# Antibody replacements against an Enterobacterales tyrosine-type recombinase/integrase

This site posed a problem of mixed chemistry. On a largely helical face of the target, an Enterobacterales tyrosine-type recombinase/integrase, methionines lay among arginines and glutamates, so nonpolar surface was hard to cover without also meeting charge. All structures and changes in binding here came from computation, not experiment.

Target sequence: MSDSENTFEMIAREWYTMKSVRWSSGYASDIMEAFRNDIFPYVGKRPIAEIKPLELLNVMRKMEKRGALEKMRKVRKRCSAVFRYAIATGRAEINPRGRLNQLAYHAQSTTLSFP

Starting antibody Fv: VH: QVQLVQSGAEVKKPGASVKVSCKASGYTFTSSSINWVRQATGQGLEWMGWIMPRVGVTGYAQKFQGRVTMTRNTSISTAYMELSSLRSEDTAVYYCARMSFKSYSEALDYWGQGTTVTVSS VL: QSVLTQPPSVSAAPGQKVTISCSGSSSNIGKLPVSWYQQLPGTAPKLLIYDNNKRPSGIPDRFSGSKSGTSATLGITGLQTGDEADYYCGTQDYSEPVTTVFGGGTKLTVL

In silico complex, binder last:
């Protein structure tokens, strides 16, 4: 199995497809648009098990610097869901809360949702 | 090389059901959805639905809700589409097609050869 | 009636250029990538263009795609008699539920 299997983008698209049956159309399109524009260019081709919390934090900082704080909070929640899905299907290990704890330092003025 | 091989032609009477199979090879079966698309003679392509092989979740076009069931058997890399309560309007060629969860997730990059289903009294 | 609108037919002489349009909405082409499919007579459709303007391996560069707003265009230059086929645009549609939609198809005739 090549490293191109189980990349962040592949698992995110699988998760998205599964969840889309429960979402409204506007909500669904916003999620995928955010992934394509703001996340996949930076981490999409990485094997999901190799992505370190700092890498995701750096991507989130780019969104925050552009003044898109509310968008960043929503995207971080969706990234957490993608990691939880990867763990639930045996494609990643590691406590999801541990991988995302670094984001709490960045957003100390807000309450963060973790799995 | 990616390949999708479908079961053979079927002739059915109105009211019957048909189950078409689609055997995948050349890739990791659970890394893509399998979509079903039909085409009546001289007509365009009509999307029927998809199945995600890893988890078995399906999404159906509203037109087929209640009549279509999509399933899979991951141990033999095979997807199935069953259409019940057949009518003459269901006469068509039925295709399976892959939508990869990788960078092609919005395109049907490989198609089966098609299965002709004829519904006649 | 198809969700994506294509002209029913186009024609041109060998060696010429033709374009095929595909009109959609903000819930599909406006937000999502367009793909194009070639269906030669008696065969299954074949992916020709994906992600608006990219070609799979083996598709010659005389086939091109573009997207503007809620419309997409397939361009074919250097027409050959072997290009006579039906051409379909496709994309996902984010109305309810998320679905895949196709245009009605365009028959290309090479005179």
């Amino acid at each position: 199995m090549s490293d191109s299997e189980n990349t962040f983008e592949m698992i995110a698209r699988e998760w998205y497809t599964m969840k889309s049956v429960r979402w409204s159309s506007g909500y669904a399109s916003d999620i995928m648009e955010a992934f394509r524009n703001d996340i996949f260019p930076y981490v999409g081709k990485r094997p999901i098990a190799e992505i370190k919390p700092l890498e995701l934090l750096n991507v989130m900082r780019k969104m925050e610097k552009r003044g898109a704080l509310e968008k960043m909070r929503k995207v971080r929640k969706r990234c957490s869901a993608v990691f939880r899905y990867a763990i639930a299907t045996g494609r990643a290990e590691i406590n999801p809360r541990g991988r995302l704890n670094q984001l709490a330092y960045h957003a100390q003025s807000t309450t963060l949702s973790f799995p | 090389q990616v390949q999708l091989v479908q079961s053979g032609a079927e002739v059915k009477k109105p009211g019957a059901s048909v189950k078409v199979s689609c055997k995948a090879s050349g890739y990791t079966f659970t890394s893509s959805s399998i979509n079903w698309v039909r085409q009546a003679t001289g007509q365009g392509l009509e999307w029927m639905g998809w199945i995600m092989p890893r988890v078995g979740v399906t999404g159906y076009a509203q037109k087929f809700q209640g009549r279509v069931t999509m399933t899979r058997n991951t141990s033999i890399s095979t997807a199935y589409m069953e259409l019940s309560s057949l009518r003459s309007e269901d006469t068509a060629v039925y295709y399976c097609a892959r939508m990869s969860f990788k960078s092609y997730s919005e395109a049907l990059d490989y198609w089966g050869q098609g299965t002709t289903v004829t519904v006649s009294s | 009636q198809s969700v994506l609108t294509q002209p029913p037919s186009v024609s041109a002489a060998p060696g010429q250029k033709v374009t095929i349009s595909c009109s959609g909405s903000s819930s599909n082409i406006g937000k999502l990538p367009v793909s194009w499919y070639q269906q030669l007579p008696g065969t299954a459709p074949k992916l020709l263009i994906y992600d608006n303007n990219k070609r799979p391996s083996g598709i010659p560069d005389r086939f091109s795609g573009s997207k503007s707003g809620t419309s997409a265009t397939l361009g074919i230059t250097g027409l050959q008699t072997g290009d006579e086929a039906d051409y379909y645009c496709g994309t996902q549609d984010y109305s309810e539920p998320v679905t895949t939609v196709f245009g009605g198809g365009t028959k290309l005739t090479v005179l």

HC and LC mark the binder's heavy and light chains, each numbered sequentially. Residues without a chain label belong to the target. The starting Fv served as the first lead.

## HC R54P

Carrying HC R54P, the modelled complex appeared less stable than that of the current lead. In CDR-H2, the arginine had formed a salt bridge with E14 and rested against T89 and R91, despite the latter's like charge. Proline could not be placed reliably, but losing the charge pair or constraining the loop could explain the cost.

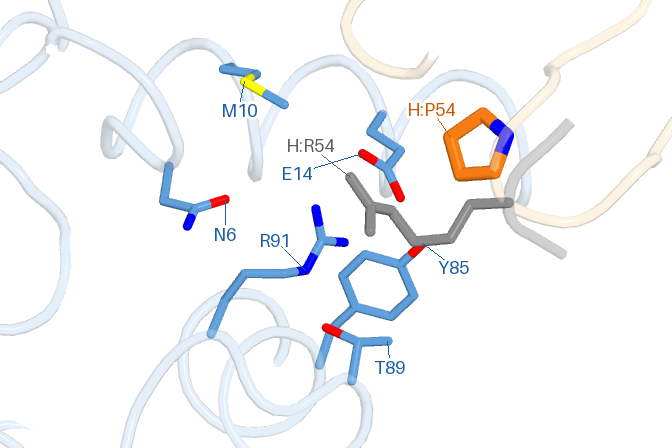
HC R54P near target E14, T89 and R91, with the old side chain gray, the new one orange and target residues blue. In every panel, a dashed line is a polar contact in that particular model; the description keeps to bonds found in a majority of the models.

## HC T28Y

As I read the prediction, HC T28Y was a loss for binding. This CDR-H1 threonine had only grazed E5, and the tyrosine's position was uncertain, so the contacts left the loss unexplained.

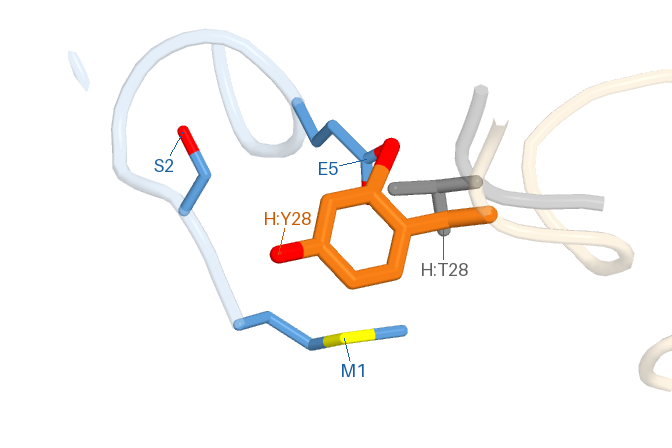
HC T28Y with target M1, S2 and E5.

## HC E106Y

The predicted binding outlook for HC E106Y was strongly negative. The CDR-H3 glutamate had made salt bridges to R13 and R36, whereas tyrosine found no well-defined placement. A neutral ring was probably a poor substitute for a carboxylate beside these arginines.

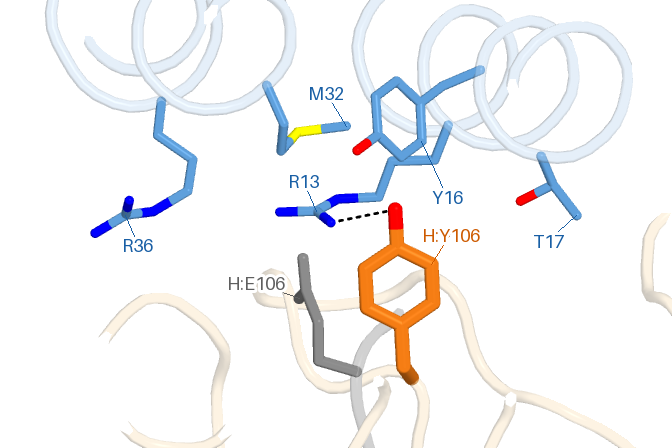
HC E106Y with target R13, Y16, M32 and R36.

## HC S31E

In terms of predicted binding, HC S31E was neither a gain nor a loss. Glutamate kept this CDR-H1 position against M10 and added a hydrogen bond to S4, while LC E96 reached W23. However, HC K102 lost its salt bridge to E5 and HC F101 its contact with T17, perhaps cancelling any benefit. The starting Fv remained the current lead.

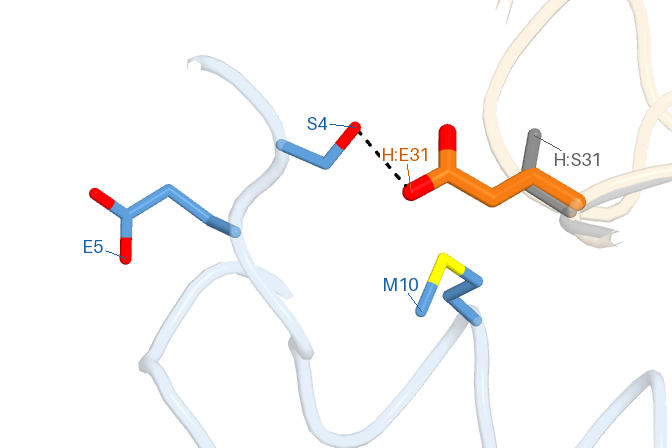
HC S31E beside target S4, E5 and M10.

## HC S105P/LC P97G

The HC S105P/LC P97G mutant was predicted to bind more tightly and became the current lead. In CDR-H3, proline settled against R13, which serine had only brushed. The CDR-L3 position made no lasting target contact before or after, and HC S31 lost its contact with M10. Closer packing on R13 or a more flexible light-chain loop may have helped, but neither replacement was tried alone.

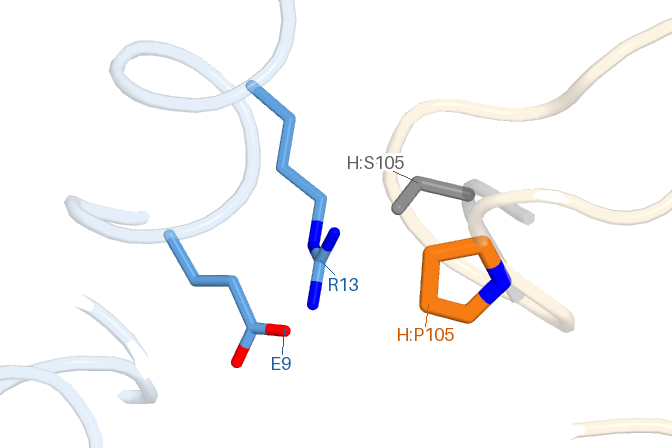
HC S105P with target E9 and R13.

## HC K102R

With HC K102R, the modelled complex appeared as stable as that of the current lead. The CDR-H3 lysine had leaned on M10, and arginine lay against both M10 and E5. Either long, positive side chain seemed adequate, and lysine stayed.

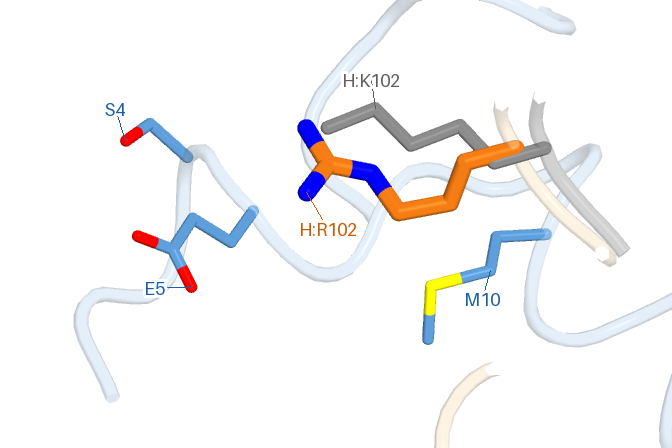
HC K102R near target S4, E5 and M10.

## HC M52I

By my reading, HC M52I was a predicted gain for binding, and it was carried forward. Both side chains met E14, T17 and M18 from CDR-H2, while HC F101 lost contact with T17 in the mutant. The contacts alone did not explain the gain, although the branched, less flexible isoleucine may have given up less freedom on binding.

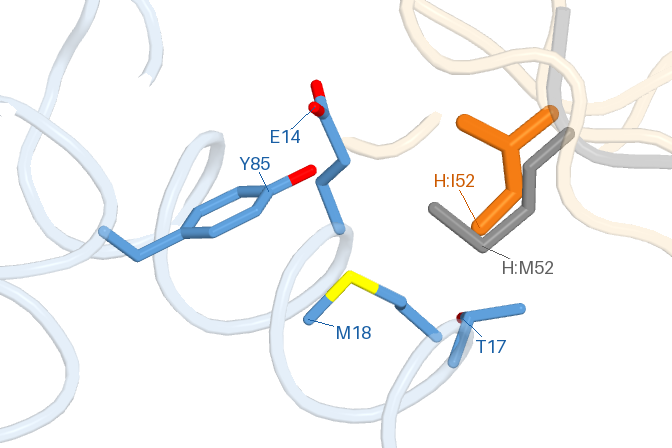
HC M52I with target E14, T17, M18 and Y85.

## LC Y94H

For LC Y94H, the computed binding outlook was likely neutral. Histidine preserved the CDR-L3 tyrosine's hydrogen bond to Y16 and its packing against A28 and S29, and also rested on Y16. A smaller polar ring apparently did the same job, and tyrosine was retained.

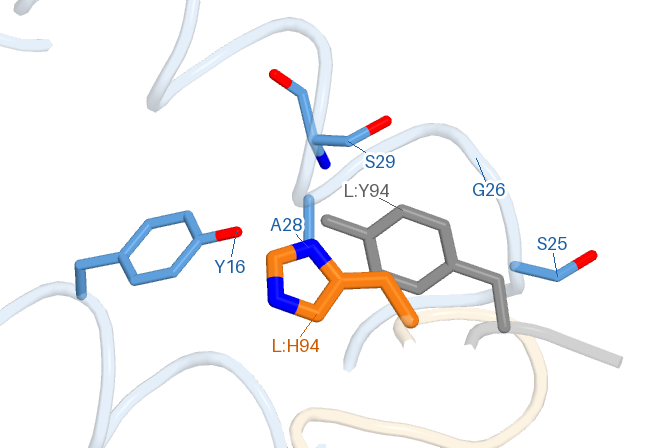
LC Y94H beside target Y16, A28 and S29.

## LC L32G

In predicted binding, LC L32G was an improvement, and this mutant became the current lead. The CDR-L1 leucine had skimmed S29, and glycine made similarly faint contact with R36. Elsewhere, HC T28 gained a hydrogen bond to E5. Removing a bulky, little-used side chain may have let the Fv settle differently, though the local contacts offered little explanation.

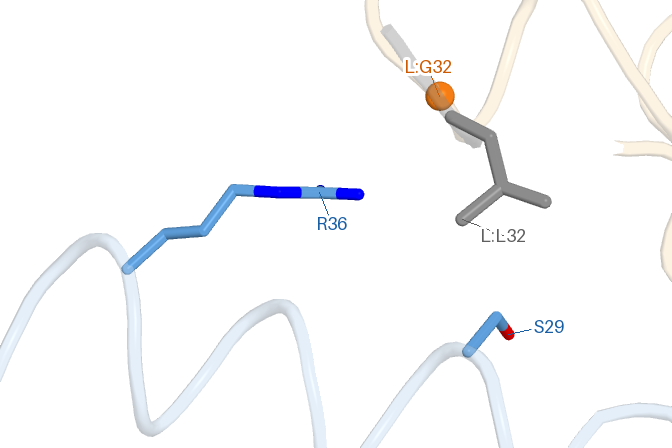
LC L32G with target S29 and R36.

## HC G59V/LC Y94F

The HC G59V/LC Y94F mutant was expected to bind less tightly than the current lead and was set aside. In CDR-H2, valine pressed against V21, which glycine had scarcely reached. Phenylalanine kept the tyrosine's contacts with A28 and S29 and added a hydrogen bond between its backbone and that of G26. HC V55 also met Y85, but HC E106 lost its packing against R13. That disturbance may have outweighed the additions, although neither replacement could be blamed individually.

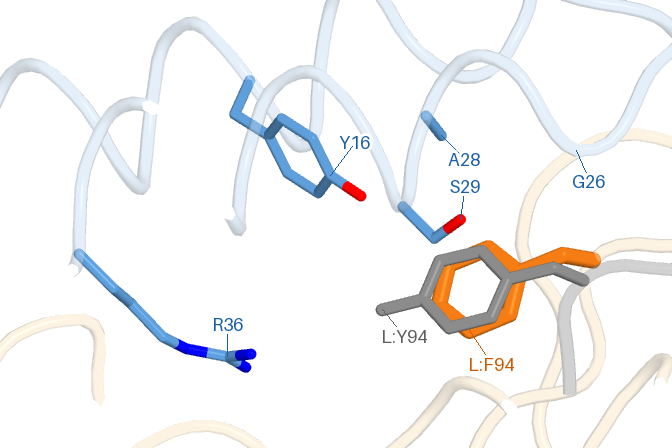
LC Y94F near target Y16, G26, A28 and S29.

## HC V57I

Carrying HC V57I, the complex appeared unchanged in computed stability. Valine and isoleucine both lay against M18 from CDR-H2. HC T28 traded its hydrogen bond to E5 for contact with D3, and HC K102 gained a hydrogen bond to the backbone of S2. The extra carbon brought no evident benefit, so valine stayed.

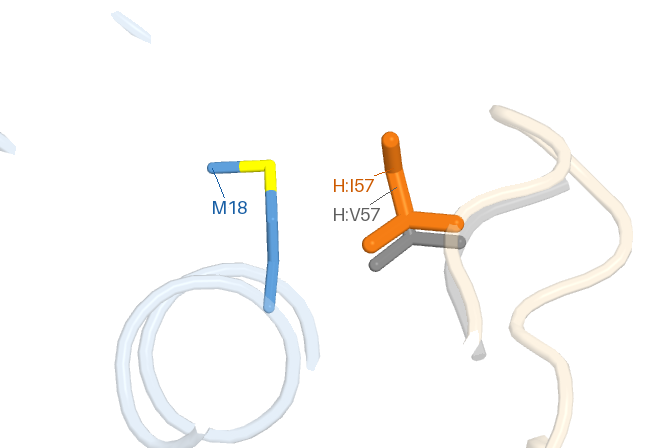
HC V57I beside target M18.

## HC F101Y/LC V98S

I saw HC F101Y/LC V98S as a loss for modelled binding, and the pair was dropped. In CDR-H3, tyrosine covered M10, R13 and E14 as phenylalanine had. In CDR-L3, valine had sat against S20, whereas serine only grazed Y16 and S20. Looser packing there or the cost of burying the tyrosine hydroxyl could have been responsible, and this mutant did not separate them.

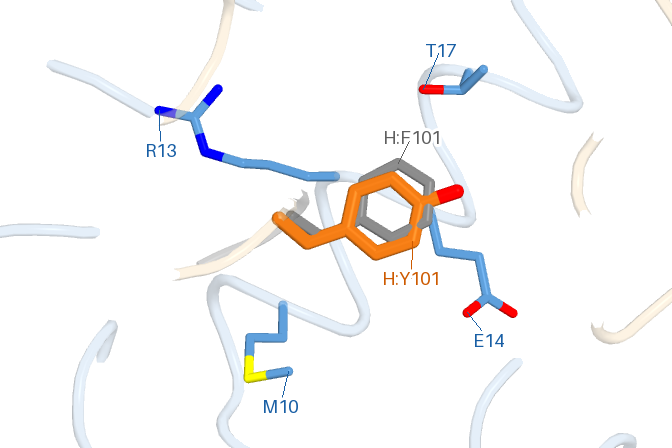
HC F101Y with target M10, R13, E14 and T17.

## LC P33V

The predicted binding outlook for LC P33V was likely neutral, so proline was kept. Valine made fuller contact with R36 than the CDR-L1 proline had, and LC Y94 gained a hydrogen bond to that arginine. HC T28 lost its hydrogen bond to E5, possibly offsetting these gains.

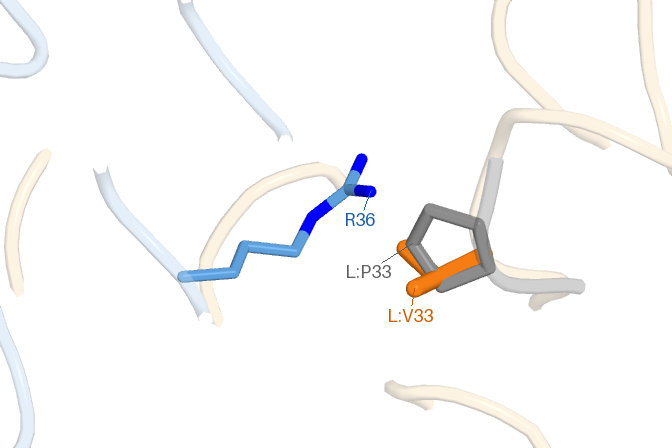
LC P33V next to target R36.

## HC T58W

In terms of computed binding, HC T58W neither helped nor hurt, and the current lead stood. Threonine and tryptophan alike made only glancing contact with V21, suggesting that this CDR-H2 side chain pointed away from the interface.

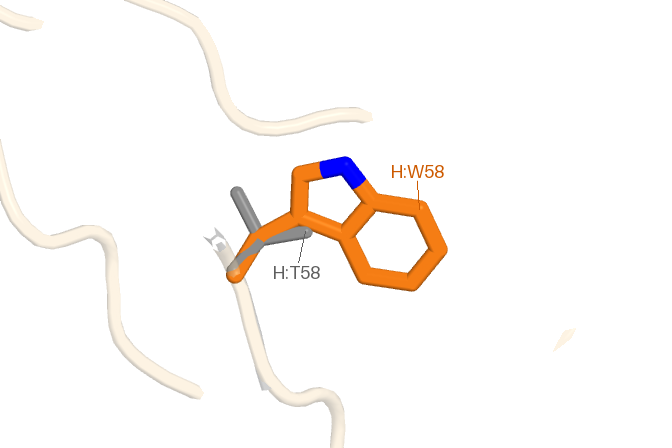
HC T58W, with no target residue near enough to be drawn.

## HC F101Q

The HC F101Q mutant was predicted to bind far less tightly than the current lead and was not kept. Phenylalanine had spanned M10, R13 and E14, but glutamine retained only M10, and the binder shifted on the target. HC Y104 came to rest on R13 and M32, while HC P105 lost its packing against R13 and HC E106 lost both packing and its salt bridge there. The ring therefore seemed to help hold the rest of CDR-H3 in place.

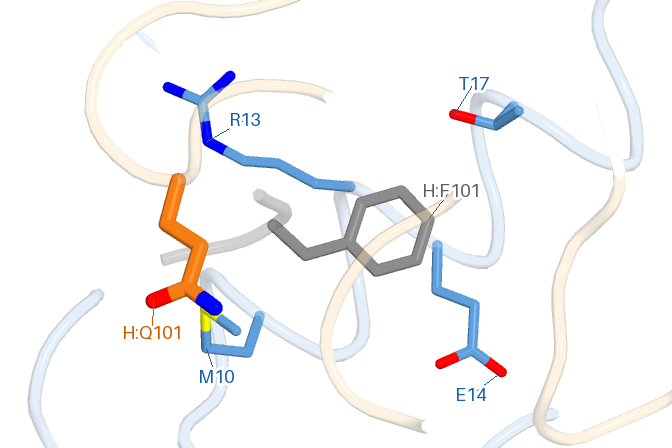
HC F101Q with target M10, R13, E14 and T17.

## The final design and what the predictions favored

The best design carried HC M52I/S105P and LC L32G/P97G. It was predicted to bind far better than the starting Fv, with moderate confidence in the modelled interface.

Final Fv: VH: QVQLVQSGAEVKKPGASVKVSCKASGYTFTSSSINWVRQATGQGLEWMGWIIPRVGVTGYAQKFQGRVTMTRNTSISTAYMELSSLRSEDTAVYYCARMSFKSYPEALDYWGQGTTVTVSS VL: QSVLTQPPSVSAAPGQKVTISCSGSSSNIGKGPVSWYQQLPGTAPKLLIYDNNKRPSGIPDRFSGSKSGTSATLGITGLQTGDEADYYCGTQDYSEGVTTVFGGGTKLTVL

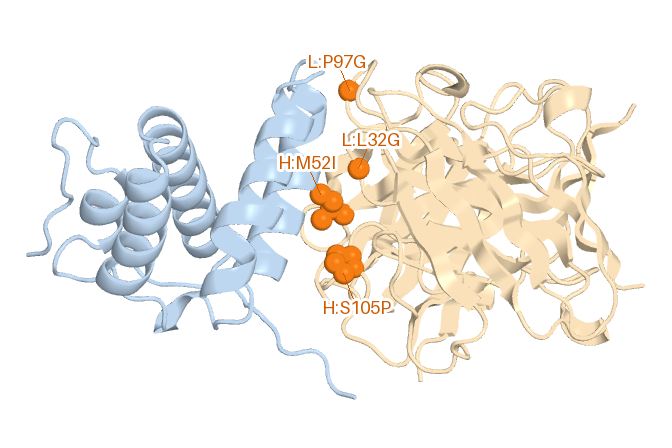
The final complex, with the target pale blue, the binder pale orange and side chains that differ from the start as orange spheres.

The predictions favored a binder organized around target R13. The clearest requirements were an acidic side chain at HC 106 to pair with R13 and R36, and a nonpolar aromatic ring at HC 101 lying across M10, R13 and E14. In CDR-H2, they favored arginine at HC 54 opposite E14 and a branched hydrophobic residue at HC 52 against T17 and M18. HC W50, HC V57, LC K31 and LC V98 supplied surrounding contacts, and either tyrosine or histidine served at LC 94. Glycine was preferred to leucine at LC 32, while proline at HC 105 and glycine at LC 97 were supported only as a pair.

The predictions argued against removing the charge partners of R13, R36 and E14, exchanging the HC 101 ring for a flexible polar chain, or putting tyrosine at HC 28. They also disfavored the combinations HC G59V/LC Y94F and HC F101Y/LC V98S. Extra bulk or contacts at the rim generally brought no predicted gain.